# Designing a minibinder for a DUF6457 domain-containing protein

The target is a DUF6457 domain-containing protein from Corynebacterium.

Target sequence: MSGAQEGTGPGRKTAQSAKTLKPAKTAKIKAAPEEVAASTWLTTVTSTLDVDPQVLHATIKDVLDLTSIVAHEHSRPAAPVTAFLAGLAAGQRTSGGTHAEQIEAIQQHLAHLADLARGTR

Starting binder: SDDDDDDKGLKAFAVVAFLAFFQLAQGKVSKKTTKKLIKEGKDKAGTEDAEEAAKLILKNLDKIF

Co-folded model of the target and the binder:
């Protein structure tokens, strides 16, 4: 009975077979207070930056994946630095584009950076 | 790991850094607002890793823009 069904304790089962974004990690957006507070801040930030919610929604996973790869394969401080550089480059490359063009360019750019961070060419 | 609050704060900070500089590069947000968001993001992450990253980001922002 090692417990660890989600029904007994949220978030305990990091080793569940779903290591790719497991249901307990859906704690990331579930009603857990810390996750709600983080979502509220991110919403405030995206409003302040005037980021189209569709652009954000379509690209945020790629940014998070890149961040995780860099933090684990290189260093934790390098992850936000890489994200800053990636955002600067993506913004320069898509200046004047439609939201659809921005999304496509961002996703392609972040996929390329993720491959480099993994050491894959 | 997934369960560390430090990781969640660092990831949120990274998303904010990406978005702020994306909009800054497109001329849609000011340098002042970008600095504010970077400082706020490192404070919310609350780790030495986030502090170190913020110092590098802000140093480059002052030289670039």
């Amino acid at each position: 009975m090692s417990g660890a069904q989600e029904g007994t304790g949220p978030g305990r089962k990091t080793a569940q077979s779903a290591k790719t974004l497991k249901p307990a990690k859906t704690a990331k957006i579930k009603a857990a207070p810390e996750e709600v507070a983080a979502s509220t801040w991110l919403t405030t930030v995206t409003s302040t930056l005037d980021v189209d919610p569709q652009v954000l929604h379509a690209t945020i996973k790629d940014v998070l994946d890149l961040t995780s790869i860099v933090a684990h394969e290189h260093s934790r401080p390098a992850a936000p630095v890489t994200a800053f550089l990636a955002g600067l480059a993506a913004g320069q490359r898509t200046s004047g584009g439609t939201h659809a063009e921005q999304i496509e360019a961002i996703q392609q750019h972040l996929a390329h950076l993720a491959d480099l961070a993994r050491g894959t060419r | 790991s997934d369960d560390d609050d430090d990781d969640k704060g660092l990831k949120a900070f990274a998303v904010v850094a990406f978005l702020a500089f994306f909009q800054l590069a497109q001329g849609k947000v000011s340098k002042k607002t970008t600095k504010k968001l970077i400082k706020e993001g490192k404070d919310k992450a609350g780790t030495e890793d986030a502090e170190e990253a913020a110092k590098l980001i802000l140093k480059n922002l002052d030289k670039i823009f």

Every structure and outcome here comes from computation, with no assay behind it.

## Trial 1: E40D and L56R

The binder's E40, in helix 2, grazes the target's W41, and its L56, in helix 3, rests on V81. For the E40D/L56R variant, predicted binding is essentially unchanged, so the starting design remains the running best. Both contacts survive, perhaps because arginine's hydrocarbon stem can stand in for leucine. The binder's K8 loses its salt bridge to target E35 at no apparent cost.

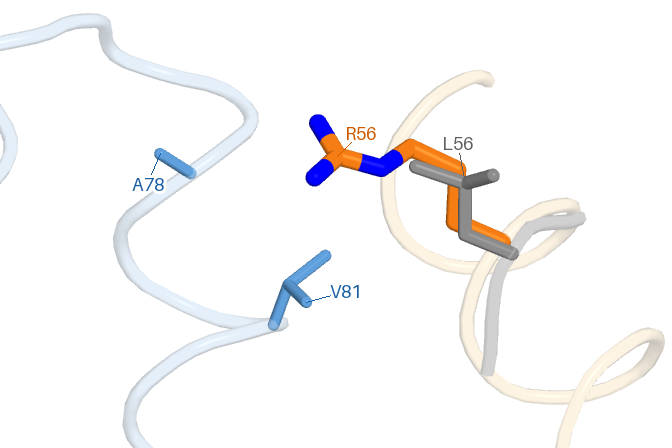
L56R near target A78 and V81, with the old side chain in gray, the new one in orange and target residues in blue. In every panel, a dashed line is a polar contact in that particular model; the text follows the consensus of the predictions, so the two can differ.

## Trial 2: Q26T and A53V

In binder helix 1, Q26 lies against target G91 and S95 and hydrogen-bonds to T94 and Q102. The binder's A53, in helix 3, sits on target P77 and P80. These substitutions are predicted to make a looser binder, and are dropped. T26 keeps only G91, apparently too short for the hydrogen bonds. V53 adds target V81, but binder D49 and E52 lose some packing, which hints at crowding. Either change could be responsible.

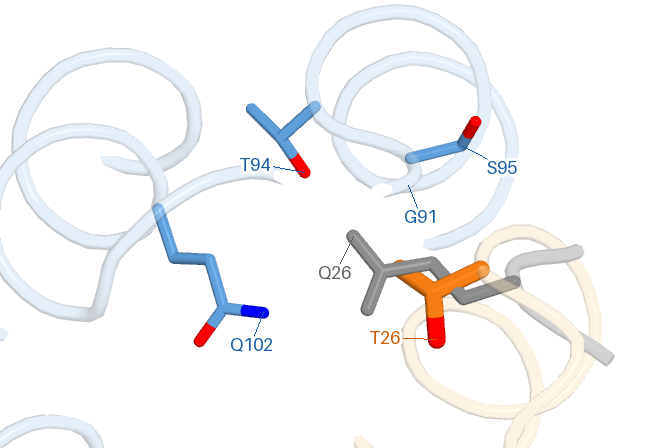
Q26T with target G91, T94, S95 and Q102.

## Trial 3: D7R and K11Y

Early in binder helix 1, D7 forms a salt bridge with target R76, and K11 leans on target L64. There is reason to expect that D7R with K11Y makes binding neither stronger nor weaker, and neither is kept. R7 gives up the salt bridge, while Y11 spreads across target L64, T67 and S68. The loss and gain may cancel, or both may be minor.

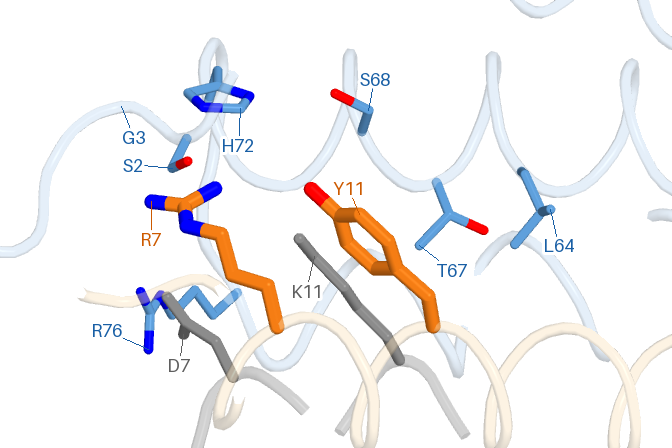
K11Y and D7R with target L64, T67, S68, H72 and R76.

## Trial 4: F21V and F22Y

The binder's F21 covers target F84 and L88, while its F22 lies across G87, A90, G91, Q102 and I106. With F21V and F22Y, predicted affinity holds, and the running best stands. V21 retains both partners, and binder L61 and I64 join in on that patch, possibly making up for the missing ring. Y22 hydrogen-bonds to target T94 and Q102, but binder Q26 loses its own bond to Q102.

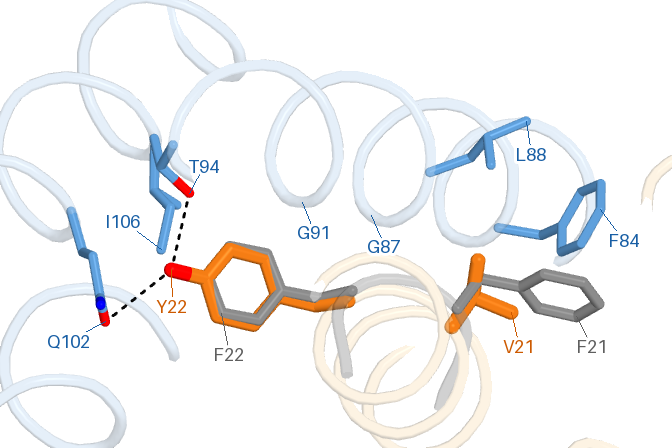
F22Y and F21V with target F84, G87, L88, G91, T94 and Q102.

## Trial 5: K11T and L19W

Binder K11 touches target L64, and binder L19, midway along helix 1, meets target V51 and L56. For the K11T/L19W variant, modelled binding stays about level, so the pair is set aside. T11 only skims L64, whereas W19 adds target V55 and I106. There seems to be room for a large hydrophobic group at position 19, though the pair brings no net gain.

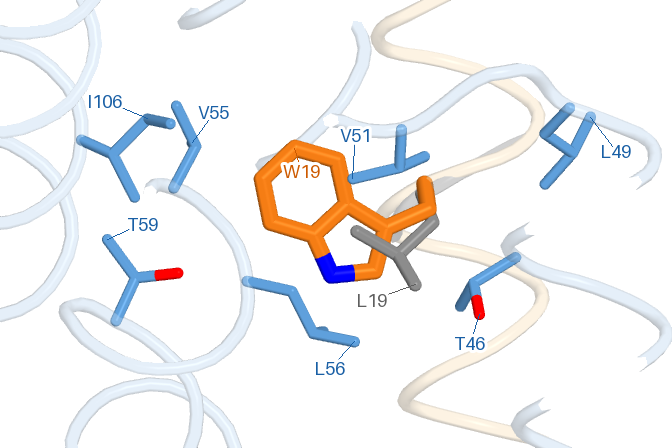
L19W with target V51, V55, L56 and I106.

## Trial 6: K8I and V16T

In helix 1, the binder's K8 pairs with target E35, and its V16 nestles against target W41 and V45. K8I with V16T is predicted to make a tighter binder, and this becomes the running best. I8 loses the salt bridge and just brushes target A31. T16 keeps valine's branched shape and its packing, and adds a hydrogen bond to W41. That bond is a plausible source of the gain, although the substitutions are not tested separately.

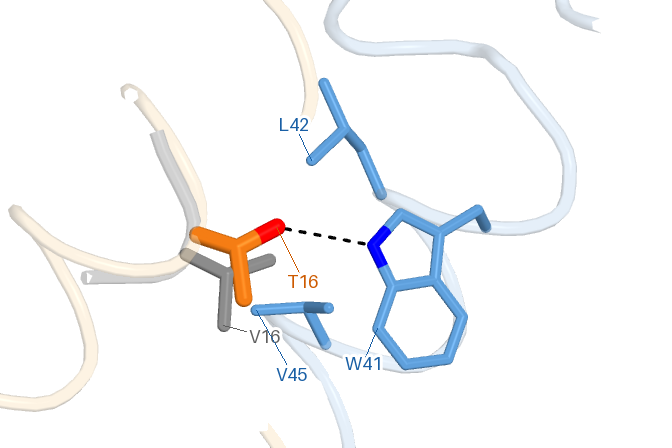
V16T with target W41, L42 and V45.

## Trial 7: L37M and D49A

From helix 2, binder L37 contacts target W41, T48 and L49. From helix 3, binder D49 sits against target R76 and P77, with a salt bridge to the arginine. L37M with D49A is expected to leave binding much as it was, and is not adopted. M37 adds target V45. A49 cannot form the salt bridge, but binder D6 now pairs with R76, suggesting that nearby acidic residues can cover for one another.

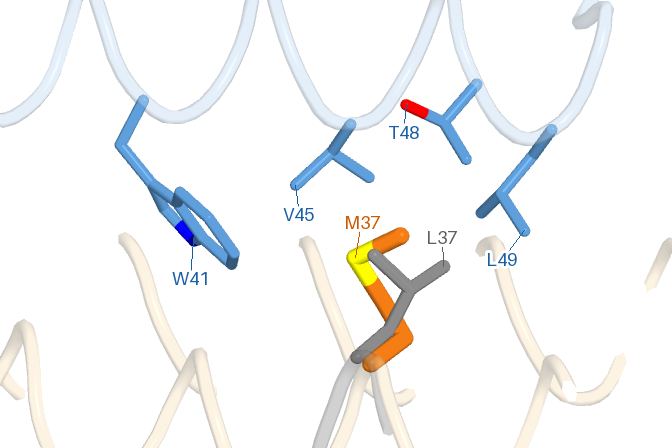
L37M with target W41, V45, T48 and L49.

## Trial 8: A14M and L19V

Binder A14 tucks against target T67 and P80, while binder L19 reaches target V51 and L56. As a result of A14M and L19V, predicted affinity decreases, and both are discarded. M14 extends to target A79 and A83, yet binder L10 loses its packing against R76 and P80. V19 trades target L56 for L49. Methionine may overfill a tight spot, valine may underfill a roomy one, or both.

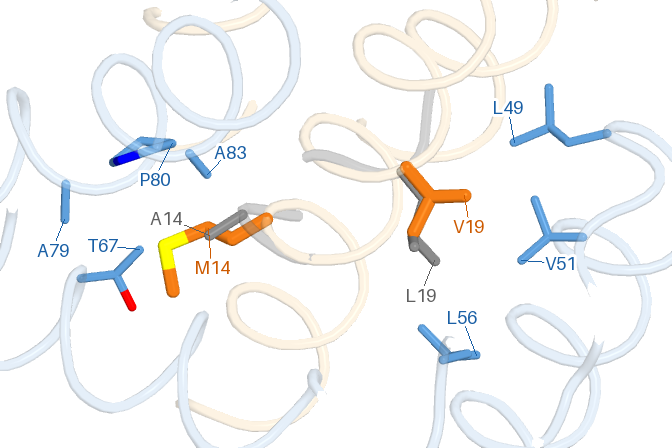
A14M and L19V with target L49, V51, L56, T67, A79, P80 and A83.

## Trial 9: D4E and L37M

Near the binder's N-terminus, D4 touches target I29, and binder L37 lies on target W41, T48 and L49. For the D4E/L37M variant, computed binding barely moves, so nothing is carried forward. E4 makes only glancing contact with target S68 and H72. M37 again picks up V45 while binder T16 loses packing on W41, so methionine may simply redistribute contact here.

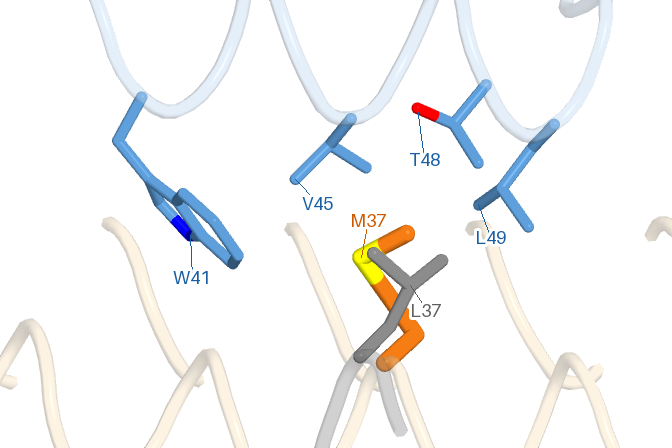
L37M beside target W41, V45, T48 and L49.

## Trial 10: L10F and L56K

Binder L10, in helix 1, rests on target R76 and P80, and binder L56 on target V81. L10F with L56K is predicted to make the binder neither tighter nor looser, leaving the running best in place. Both new side chains keep the old partners. Lysine, like arginine before it, can presumably lay its stem on V81 and point its charge toward water.

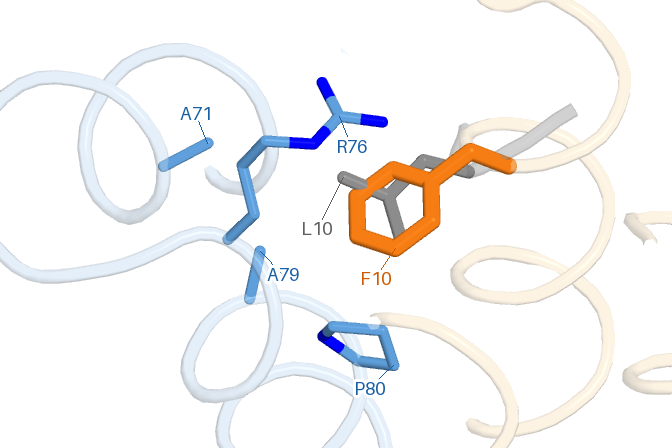
L10F with target A71, R76, A79 and P80.

## Trial 11: F22Y and L56E

The ring of binder F22 spans target G87, A90, G91, Q102 and I106, and binder L56 meets target V81. There is reason to expect similar binding after F22Y and L56E, and the pair is not retained. Y22 forms no hydrogen bonds this time, so its hydroxyl looks like an unreliable asset. E56 still reaches V81, suggesting that the position tolerates either charge.

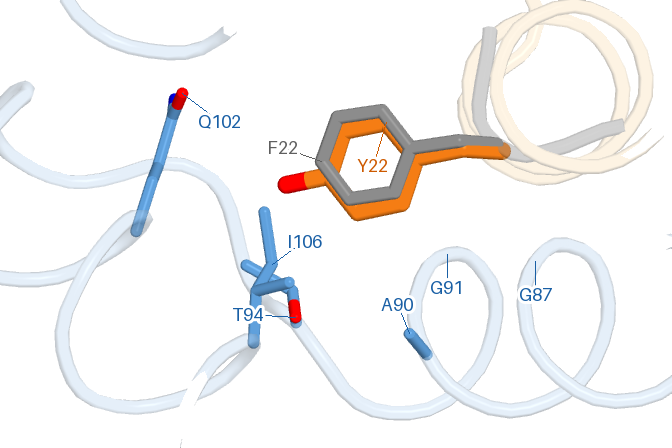
F22Y with target G87, A90, G91, T94, Q102 and I106.

## Trial 12: F18W and D49G

At the middle of helix 1, binder F18 sits among target V63, A83, A86, G87, I106 and L110. Binder D49 forms its salt bridge with target R76. With F18W and D49G, predicted affinity holds steady, and the running best is unchanged. W18 keeps every partner and adds A90, so this hydrophobic pocket appears able to take a larger ring. G49 hardly reaches target P77, another sign that the salt bridge is dispensable.

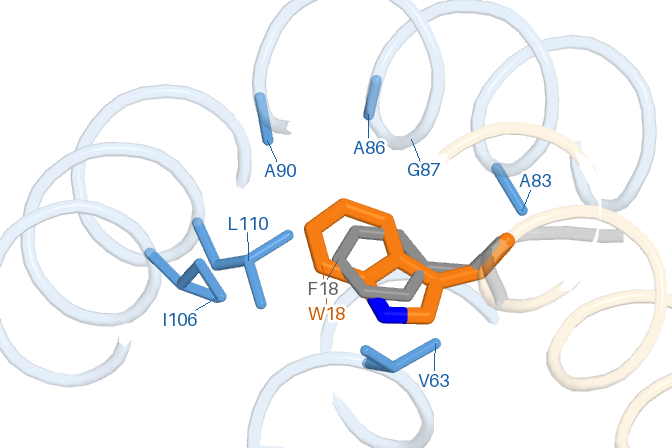
F18W with target V63, A83, A86, G87, A90, I106 and L110.

## Trial 13: V29A and L56S

Binder V29, in the loop after helix 1, touches target L49, and binder L56 touches target V81. For the V29A/L56S variant, predicted binding stays about the same, and it is passed over. Both shorter side chains nearly lose their partners, which suggests that these contacts contribute little.

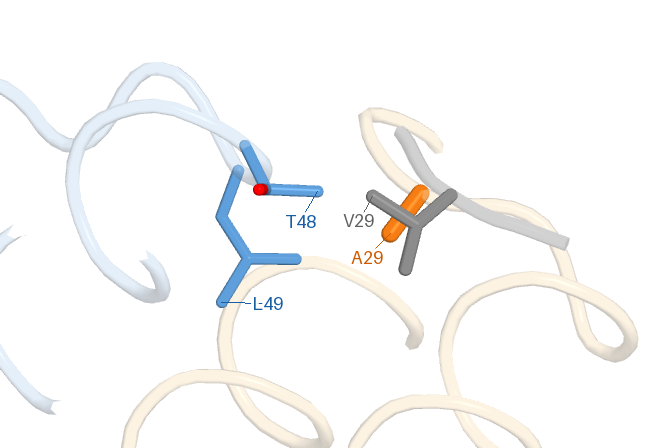
V29A with target T48 and L49.

## Trial 14: T16M and F21L

Binder T16 hydrogen-bonds to target W41 and fits against W41 and V45, while binder F21 covers target F84 and L88. T16M with F21L is predicted to loosen binding relative to the running best, and is dropped. L21 keeps both partners and adds G87. M16 retains only V45, and binder L37 also comes off W41. Losing hold of that tryptophan is the likelier cause.

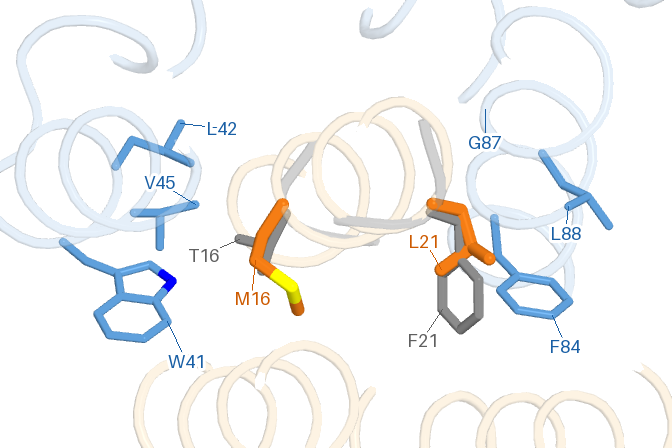
F21L and T16M with target W41, L42, V45, F84, G87 and L88.

## Trial 15: F13L and F22L

In binder helix 1, F13 lies on target P80, and F22 on the patch around target G87 and G91. F13L with F22L is expected to make binding neither stronger nor weaker, so both phenylalanines stay. L13 keeps P80, and L22 keeps every partner except Q102. Hydrophobic cover seems to matter more than aromaticity at these positions.

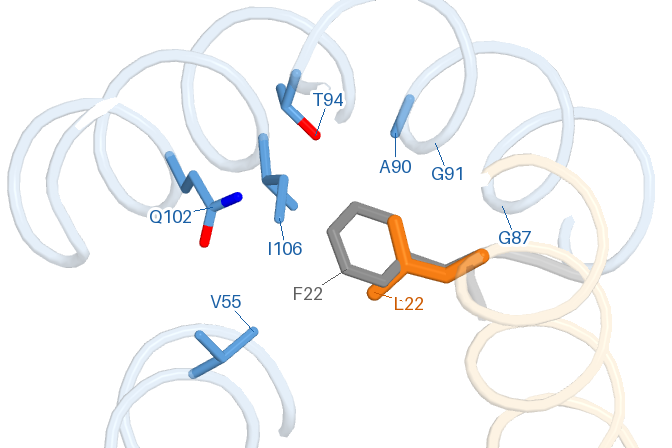
F22L with target G87, A90, G91, Q102 and I106.

## Trial 16: F18L and A53Q

Binder F18 occupies the pocket that includes target V63, A83 and I106, and binder A53 sits against target P77 and P80. As a result of F18L and A53Q, predicted affinity falls sharply, and the pair is rejected. L18 loses target V63 and A86, while binder A14, V15 and L19 each shed contact. Q53 gains hydrogen bonds to the backbone of target P77 and V81, but its bulk may wedge the proteins apart. An underfilled pocket could equally be to blame.

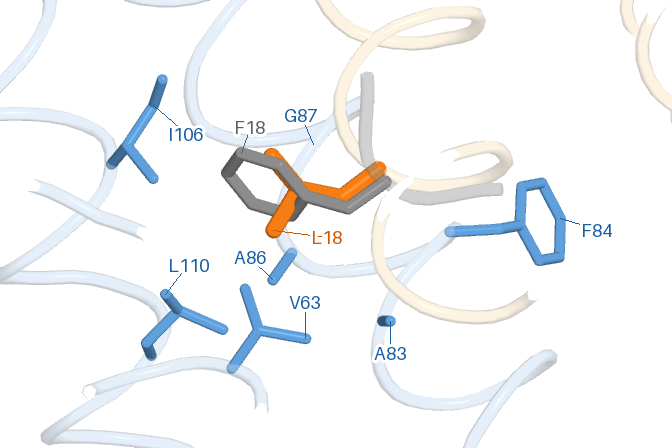
F18L with target V63, A83, A86, G87, I106 and L110.

## Trial 17: F21L and A53S

Binder F21 contacts target F84 and L88, and binder A53 contacts target P77 and P80. For the F21L/A53S variant, predicted binding persists at about the same level, and neither substitution is kept. S53 preserves alanine's contacts, consistent with a site that suits small residues. L21 behaves as in trial 14, which points further toward T16M as the cause of that decline.

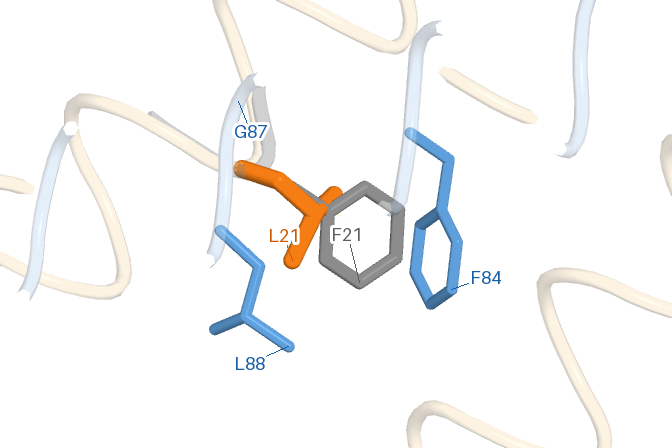
F21L with target F84, G87 and L88.

## Trial 18: D5A and F18M

Binder D5, near the start of helix 1, has no lasting contact with the target, while binder F18 fills the pocket around target V63, A83 and I106. D5A with F18M is predicted to make a tighter binder, and becomes the running best. A5 also stays clear of the target. M18 loses A86 and L110 but, unlike leucine, keeps V63.

The contacts alone do not explain the gain, especially as binder A14, V15 and L19 shed the same contacts as in trial 16. Flexible methionine may fit the pocket more comfortably, or alanine may steady the helix in an acidic stretch.

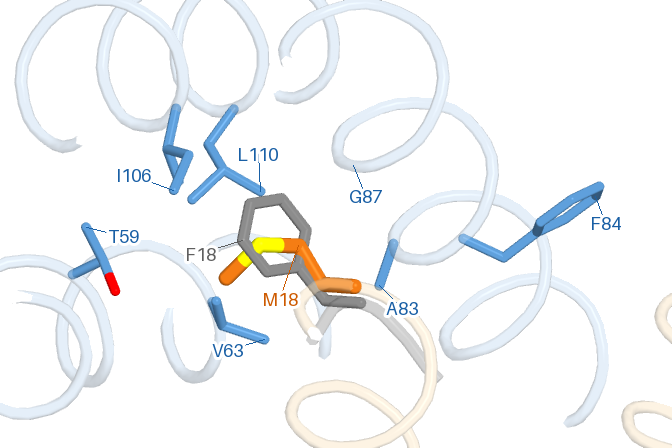
F18M with target V63, A83, G87, I106 and L110.

## Trial 19: V15T and T47I

Binder V15, in helix 1, meets target L42, I60 and V63, while binder T47, in a loop, has no consistent partner. There is reason to expect that V15T with T47I leaves binding about where it was, and neither is adopted. T15 loses V63, and I47 merely grazes target R76. Unlike at position 16, threonine finds no hydrogen bond to the target among these hydrocarbon neighbours.

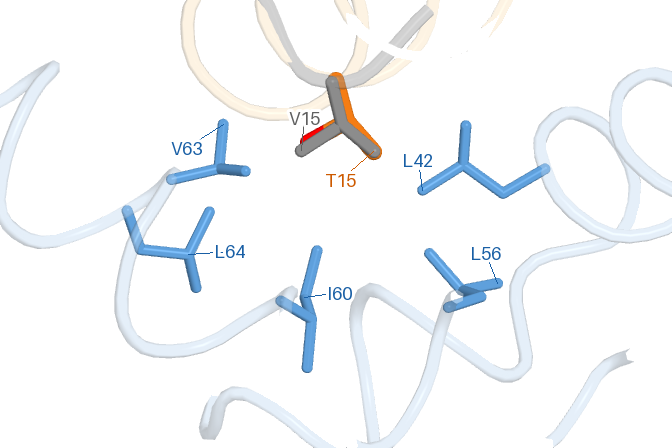
V15T with target L42, L56, I60, V63 and L64.

## The final design

The overall best comes from trial 18 and carries D5A, K8I, V16T and F18M. It is predicted to bind more tightly than the starting design, with a confidently modelled interface.

Final binder: SDDDADDIGLKAFAVTAMLAFFQLAQGKVSKKTTKKLIKEGKDKAGTEDAEEAAKLILKNLDKIF

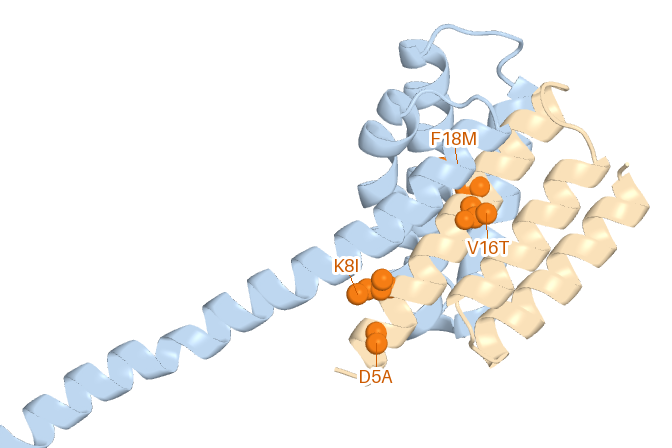
The final complex, with the target in pale blue, the binder in pale orange and side chains that differ from the start as orange spheres.

## What this target wants from a binder

The predictions favor a largely hydrophobic face on binder helix 1, supported by helix 3 along target P77, P80, V81 and F84. Because substitutions came in pairs, the preferences at individual positions are inferences.

At binder position 18, they favor a hydrophobic side chain that reaches target V63 as well as A83, G87 and I106. Methionine appears in the best design, and phenylalanine and tryptophan also fit. Positions 21 and 22 need hydrophobic cover for the target surface from F84 to G91, but not necessarily rings. Position 19 accepts leucine or tryptophan.

The favored polar contacts come from threonine at binder position 16, bonding to target W41, and glutamine at 26, reaching target T94. Positions 14 and 53, both facing target P80, appear to suit small residues: alanine at either, or serine at 53. Position 56 is permissive, and no single salt bridge to target R76 looks essential.

The predictions argue against bulk at binder positions 14 and 53, methionine at 16, leucine at 18, and shorter side chains at 19 and 26. They also give little reason to chase extra contacts for their own sake, since several larger side chains touch more of the target without improving modelled binding.